Our starting design is a nanobody, a single antibody domain that grips its target mainly through three loops, CDR1, CDR2 and CDR3. The target is a GNAT-family acetyltransferase from Alphaproteobacteria, or perhaps one domain of it. Everything here, structures and outcomes alike, comes from a prediction model; no assay has measured any of it.

The target sequence: MPEVMVLPELTATPIAGSDPALAEALAAAHLPTEDLADPGRYFFVFSDASGAICGFGGYELPGGHALIRSMVVPETARGRGLGSAILAALLDKVTAAGAREAWLFTKHAAPFFSHRGFRARARYEVPPPVLATKQASSVCPITAVVMSRPLPV
The starting nanobody: QVQLVESGGGLVQAGDSLTLSCAASGRTSRIKHMGWFRQHPGKEREFVASILGIADKLYYADSVKGRFTISRDDVKNMVYLQMNSLKPEDTAVYYCAAQDLVKLRSGFELKRYWGQGTQVTVSS

Co-folded model of the target and the binder:
Amino acid sequence: MPEVMVLPELTATPIAGSDPALAEALAAAHLPTEDLADPGRYFFVFSDASGAICGFGGYELPGGHALIRSMVVPETARGRGLGSAILAALLDKVTAAGAREAWLFTKHAAPFFSHRGFRARARYEVPPPVLATKQASSVCPITAVVMSRPLPV
Amino acid sequence: QVQLVESGGGLVQAGDSLTLSCAASGRTSRIKHMGWFRQHPGKEREFVASILGIADKLYYADSVKGRFTISRDDVKNMVYLQMNSLKPEDTAVYYCAAQDLVKLRSGFELKRYWGQGTQVTVSS
């Protein structure tokens, strides 16, 4: 378990990949938007108790493995634990969906994920269904790190 | 920019009903979340009720559930707060608030806009 941390309580509400707010937020963060409407993508808006939007995030289940993707928070909300709360909610969802490991690709947030139980993996360790995703093909192999963590059974 | 104007406040007696209105103008097509907060004398603003437009979902503070109803008119860009069974504890300045998604050079911000507030006073 990570160190004890009081995470903000967030509500995850499912949204369509075609939702314009999702595409706007991802594009502003320079994250891929081309496959949002493809099947097998699950996206959520995360809000506080007032319904105010705190961020977005999603996942895929390629070959039954979890691929966490499209996590964004507002720039002014950094350092408030929102990213950790969104990640925890996504990990709970993919665990409930039967995944035993969570995977992700990141250019700049490896330290954030390392503190949350992820570790960097070599390309040959990545399950083939995860490598075949559009997420995997949309990242530069030199500048992006692939990471994984185990999930509880 | 978004501008918010509240109306409908006033002095009423306990048990009465009151409807607050909020008119949004400006670049309203990017508003993602809109609702009501209130501020009791000497206290910080607290949440009352809101609409998350993305998911068409309504939110209420526990203290107002069952008594207050939030609704909207998308054609007129209005949000309403119907307040029933008012109590002296509901006395506050009520603020309309909206959340807009603003693209930055890198990333985004969810900018909050506030109205000027409308006073609601509930006497015993």

Residues are numbered sequentially along each chain, so these are not standard antibody numbers.

In the modelled complex, CDR2 lies against a strand and loop of the target. The binder's Ile54 sits in a greasy patch of Ala21, Val45, Ile53 and Phe56, while its Tyr59 hydrogen-bonds to Ser47 and packs on Ser50 and Gly51. From CDR1, Lys32 makes a salt bridge with the target's Glu24, and His33 reaches the backbone of Ser50 and Ala52. CDR3 runs along a helix and a neighbouring loop: Phe108 packs on Ala25, Val72, Val73 and Pro74, and its backbone pairs with that of Glu75. This design is our first reference, and each round is compared with the reference of the moment.

## Round 1: L101F and R105K

Both swaps sit in CDR3. In the reference, Leu101 only grazes the target's Ala21, Glu24 and Ala25, and Arg105 hovers near His30. L101F brings in a larger, aromatic side chain; R105K keeps the positive charge.

The variant is predicted to bind about as well as the reference, which stays in place. Phe101 now packs on Glu24, Ala25 and Phe56, while Lys105 touches His30 as lightly as the arginine did. The contacts don't explain why the extra packing brings no predicted gain.

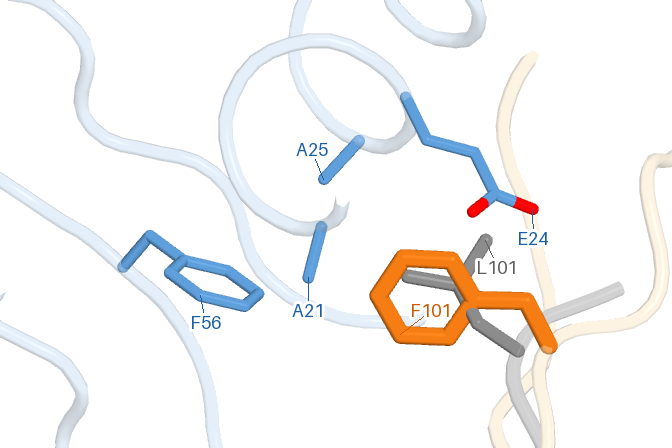
L101F in close-up, with the old side chain gray, the new one orange, and the target's Ala21, Glu24, Ala25 and Phe56 blue. Only one of the repeated predictions is pictured each time, with dashes for its possible hydrogen bonds; only those that persist from model to model count as bonds in the text.

## Round 2: L52R and Y59V

We move to CDR2. Leu52 packs on the target's Ile53, and Tyr59 hydrogen-bonds to Ser47 while covering Ser50 and Gly51. L52R adds a long, charged side chain; Y59V removes a ring and its hydroxyl.

This pair scores far below the reference in the model, and is dropped. Arg52 does find hydrogen bonds to Thr13 and Ser47 and still packs on Ile53, but Val59 merely skims Ala49 and Gly51. A likely reason is that valine is too small, and too nonpolar, to replace what the tyrosine did.

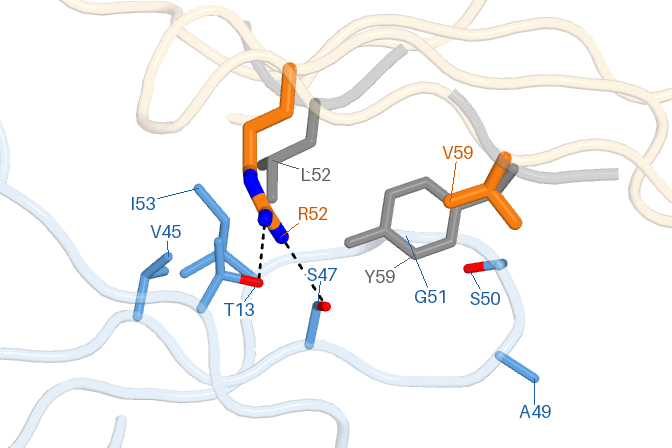
L52R and Y59V beside the target's Thr13, Val45, Ser47, Ala49, Ser50, Gly51 and Ile53.

## Round 3: S50N, K57E, G107K and F108I

Two swaps fall in CDR2 and two in CDR3. The binder's Ser50 hydrogen-bonds to the backbone of the target's own Ser50, and Lys57 sits loosely by Thr11 and Thr13. Gly107 pairs backbone to backbone with Ala28, next to the well-packed Phe108.

The variant is predicted to bind much more weakly, so the reference stands. The model settles on no trustworthy placement, which leaves no new contacts to read. Putting a long lysine where a glycine lies close to the target may be part of the trouble, but four swaps came together.

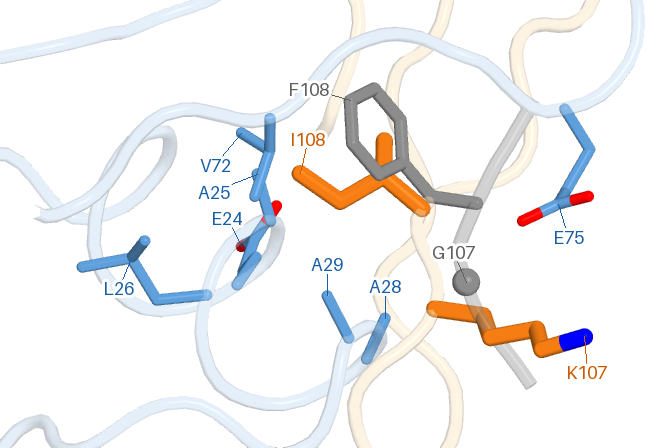
F108I and G107K, with the variant laid onto the earlier design's pose, near the target's Glu24, Ala25, Leu26, Ala28, Ala29, Val72 and Glu75.

## Round 4: H33F, A55N, L101I and E109H

His33, in CDR1, hydrogen-bonds to the backbone of Ser50 and Ala52 and packs on Gly51 and Ala52. In CDR2, Ala55 packs on Thr13. In CDR3, Leu101 grazes the helix and Glu109 packs on Thr76.

The model has this variant binding more weakly, and we set it aside. The binder also lands differently on the target: Phe33 packs on Val6, Asn55 brushes His115 and Arg116, Ile101 packs on Ala89 and Asp92, and His109 hydrogen-bonds to Thr11 and to the backbone of Leu10. Nothing in these contacts tells us which swap moves it.

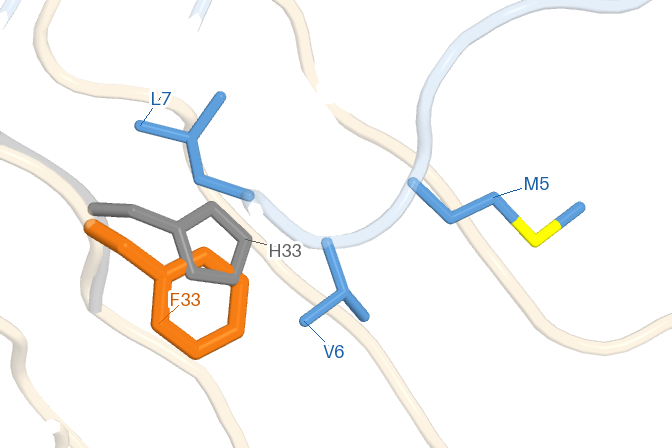
H33F, with the old binder laid onto the new pose, near the target's Met5, Val6 and Leu7.

## Round 5: H33F and K103I

H33F returns with one partner. His33 still has its backbone hydrogen bonds to lose, and Lys103, in CDR3, lies loosely against Ala28. K103I trades a charge for a branched, greasy side chain.

Predicted binding is roughly unchanged, and the reference carries on. Phe33 keeps the packing on Gly51 and Ala52 but not the hydrogen bonds, while Ile103 packs on Glu24 and Ala28. Perhaps the loss at one position offsets the gain at the other.

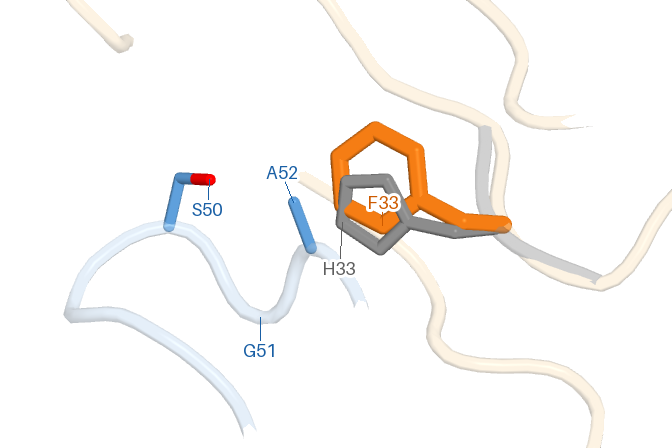
H33F over the target's Ser50, Gly51 and Ala52.

## Round 6: L52F and L110F

Leu52 of CDR2 and Leu110 of CDR3 both pack on the target's Ile53, and Leu110 also touches Pro74. Each now becomes phenylalanine.

The double swap scores far below the reference in the model, and goes no further. Phe52 packs on Ile15, Val45 and Ile53, and Phe110 on Ile53, Cys54, Phe56 and Pro74, yet the whole binder shifts and Lys32 loses its packing and its salt bridge with Glu24. The two larger rings probably need room that the original placement doesn't offer.

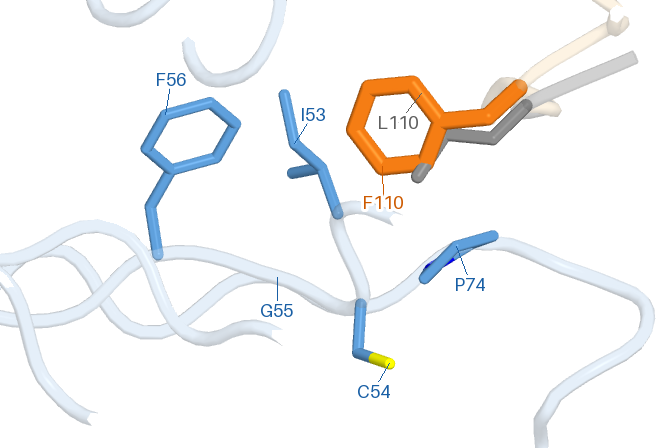
L110F against the target's Ile53, Cys54, Gly55, Phe56 and Pro74.

## Round 7: S50R and G107P

Here are two positions we have met: the binder's Ser50, bonded to the backbone of the target's Ser50, and Gly107, paired through its backbone with Ala28. One receives a long, charged side chain, the other a proline.

Much weaker binding is predicted, with no reliable placement of the binder, and the reference holds. Proline stiffens the chain and lacks the backbone N–H of other residues, so it may disturb the pairing at 107; arginine's bulk at 50 could matter as well.

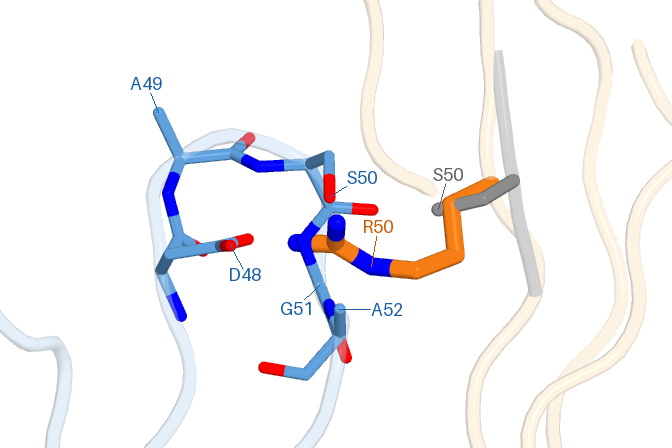
S50R, with the variant laid onto the earlier design's pose, near the target's Asp48, Ala49, Ser50, Gly51 and Ala52.

## Round 8: K103Y and G107F

Both swaps put aromatic rings into CDR3. Lys103 has only its loose touch on Ala28; Gly107 has its backbone pairing with the same residue.

The variant is predicted to bind more weakly than the reference, which remains. Tyr103 packs on Glu24 and Ala28, and Phe107 on Glu75, but the backbone bond to Ala28 is gone and Leu104 no longer packs on Glu75. The bulky ring at 107 plausibly costs that close backbone contact.

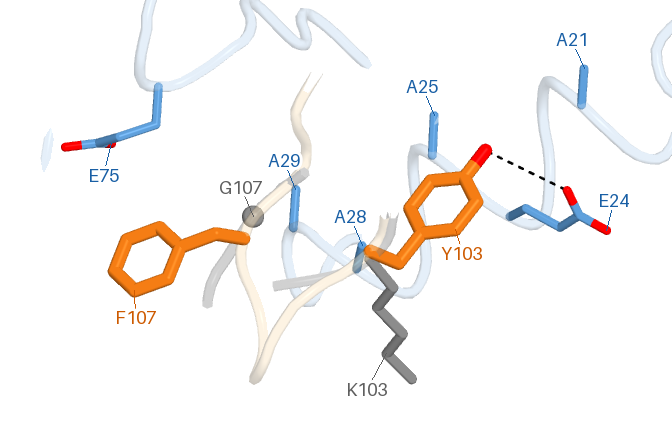
K103Y and G107F along the target's Ala21, Glu24, Ala25, Ala28, Ala29 and Glu75.

## Round 9: K32I, Q99Y, L101D and G107L

Lys32 packs on Ala21 and Ile53 and pairs with Glu24. Gln99, in CDR3, packs on Ala52 and Ile53 while its side chain hydrogen-bonds to the backbone of Ile53. Leu101 and Gly107 keep their earlier roles.

In the model this variant falls far below the reference, and is discarded without a dependable pose. One plausible factor is charge: K32I removes a positive partner for Glu24, and L101D places a negative side chain near that same acid.

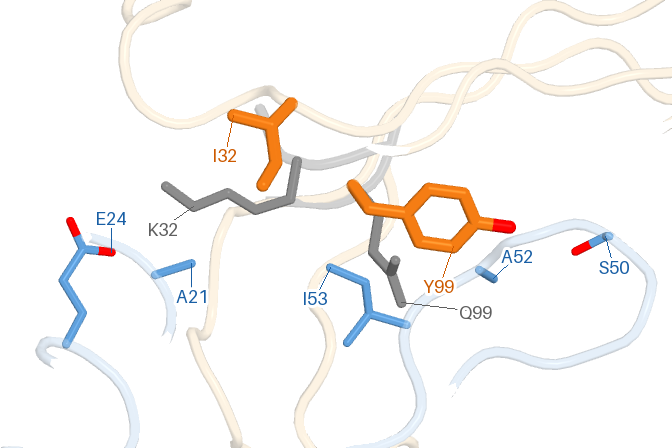
K32I and Q99Y, with the variant laid onto the earlier design's pose, near the target's Ala21, Glu24, Ser50, Ala52 and Ile53.

## Round 10: L52Q and F108M

Leu52, packed on Ile53, becomes a polar glutamine. Phe108, packed on Ala25, Val72, Val73 and Pro74, becomes a flexible methionine.

Predicted binding drops sharply, the model finds no convincing pose, and the reference stays. Methionine is greasy but has no aromatic ring, which may matter in this pocket, though L52Q could be equally to blame.

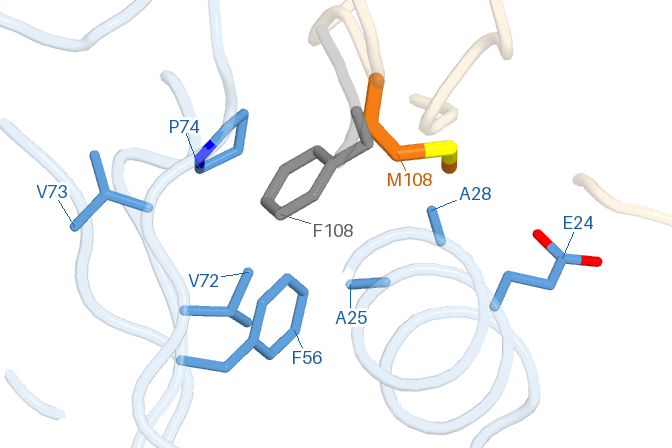
F108M near the target's Glu24, Ala25, Ala28, Phe56, Val72, Val73 and Pro74.

## Round 11: K32Y and K103R

K32Y gives up the lysine that packs on Ala21 and Ile53 and salt-bridges Glu24. K103R keeps the charge at a position that barely meets Ala28.

This variant is predicted to bind more tightly, and becomes the new reference. Tyr32 packs on Ala21. Arg103 packs on Ala27 and Ala28 and hydrogen-bonds to the backbone of Ala27, while the binder's Arg30 and Leu101 now pack on Glu24. Arginine's extra hydrogen-bonding capacity is a likely contributor, though the two swaps aren't separated.

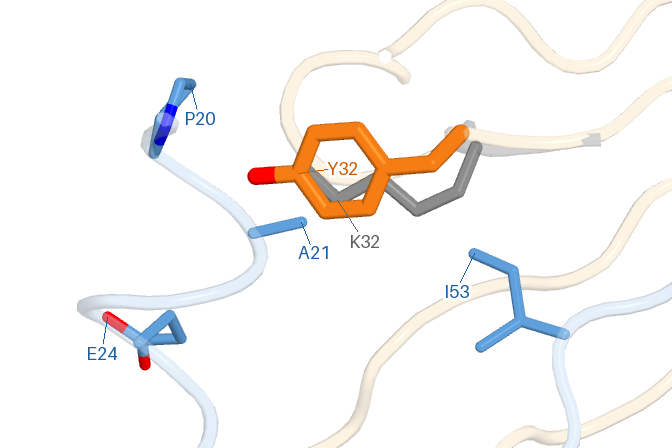
K32Y near the target's Pro20, Ala21, Glu24 and Ile53.

## Round 12: S50D, I54L, S106Q and F108L

In the new reference, Ile54 packs on Asp19, Ala21, Val45 and Phe56. Ser50 and Phe108 hold their familiar contacts, and Ser106 lies loosely by Ala28, His30 and Glu75. All four change.

The result scores far below the reference in the model, which can't place the binder with confidence, so the reference is kept. Leucine's lack of an aromatic ring at 108 is one candidate cause among four swaps.

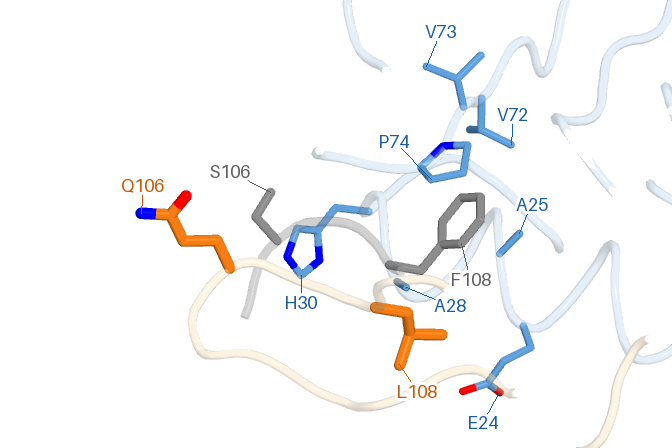
F108L and S106Q, with the variant laid onto the earlier design's pose, near the target's Glu24, Ala25, Ala28, His30, Val72, Val73 and Pro74.

## Round 13: S29D, L52N, I54V and L101F

Ser29, in CDR1, has no steady contact with the target. Leu52 packs on Ile53, Ile54 fills its greasy patch, and Leu101 packs on Glu24. The swaps bring a charge, a short amide, a slightly smaller greasy side chain and a ring.

Tighter binding is predicted, and this variant takes over as the reference. Asn52 hydrogen-bonds to Ser47 and to the backbone of Gly51 while still packing on Ile53. Val54 packs on Ala21, Val45 and Ile53, and Phe101 on Glu24 and Ala25; Asp29 still touches nothing steadily. Tyr59 loses its bond to Ser47. Asparagine's polar contacts probably help, but the credit can't be divided.

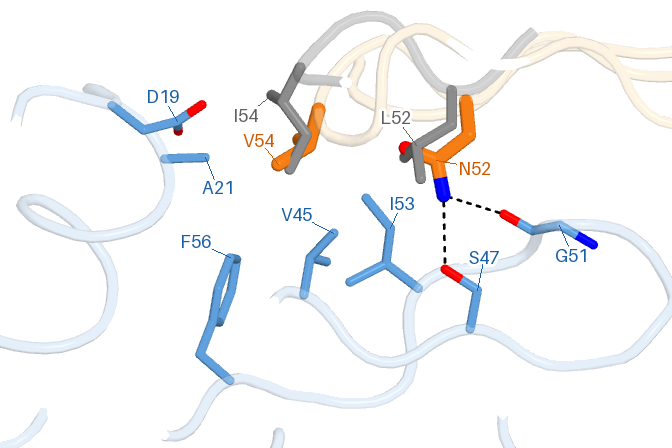
I54V and L52N near the target's Asp19, Ala21, Val45, Ser47, Gly51, Ile53 and Phe56.

## Round 14: Q99M and F108L

Gln99 still combines packing on Ala52 and Ile53 with a hydrogen bond to the backbone of Ile53. Phe108 now packs on Ala28 as well as its earlier neighbours. Both become flexible, greasy residues.

The variant is predicted to bind much more weakly, and the reference is unchanged. Met99 keeps only Ile53. Leu108 retains the backbone bond to Glu75 and packs on Ala25, Ala28 and Val72, but loses Val73 and Pro74. The smaller, non-aromatic leucine likely fills this pocket less well, with the lost glutamine bond a second possible cost.

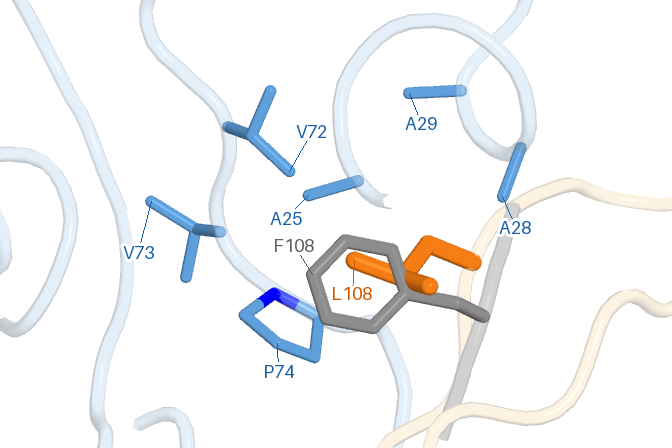
F108L near the target's Ala25, Ala28, Ala29, Val72, Val73 and Pro74.

## Round 15: Y59G and S106K

Tyr59 packs on Ser50 and Gly51, and Ser106 has its loose contacts near His30. Y59G strips away a whole side chain; S106K adds a long, charged one.

Predicted binding falls far below the reference, which again survives. Gly59 has no steady contact, while Lys106 packs on His30. Asn52 also loses its bond to the backbone of Gly51. Losing the tyrosine's packing is the likelier cost, although S106K isn't tested alone.

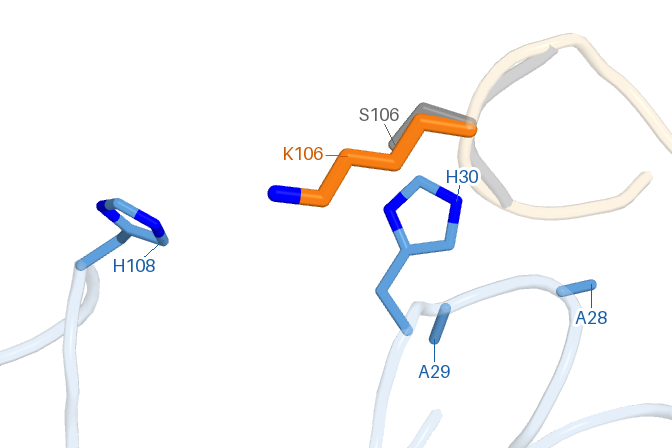
S106K near the target's Ala28, Ala29, His30 and His108.

## What this target wants

The best design of the run is the reference set in round 13, predicted to bind far more tightly than the starting design. It carries S29D, K32Y, L52N, I54V, L101F and K103R.

The final nanobody: QVQLVESGGGLVQAGDSLTLSCAASGRTDRIYHMGWFRQHPGKEREFVASINGVADKLYYADSVKGRFTISRDDVKNMVYLQMNSLKPEDTAVYYCAAQDFVRLRSGFELKRYWGQGTQVTVSS

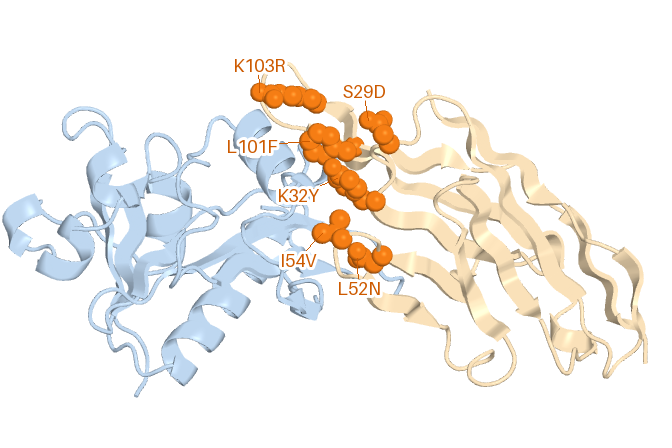
The whole final complex, with the target pale blue, the binder pale orange, and the side chains that differ from the start shown as orange spheres.

The predictions favor a binder that fills the target's greasy patches and respects its exposed backbone. Position 108 appears to want phenylalanine: isoleucine, methionine and leucine all appear in much weaker variants, though always with other swaps. Position 107 favors glycine, whose backbone pairs with Ala28; every larger replacement accompanies a loss.

In CDR2, a small serine at 50 and a tyrosine at 59 look worth keeping. At 52, asparagine appears in the best design, while arginine, phenylalanine and glutamine appear in much weaker ones, so polarity alone isn't enough. A compact, branched side chain suits 54. Glutamine at 99 offers both packing and a hydrogen bond, and neither tyrosine nor methionine fares well there.

Near Glu24, the predictions favor positive charge close by, now supplied by Arg30, with tyrosine at 32 and arginine at 103. Phenylalanine at 101 is tolerated or better, while aspartate there belongs to a failed combination. The things to avoid are bulk at 107, lost aromaticity at 108, and extra size where the binder already sits close. Most swaps came in groups, so these are leanings to test one at a time.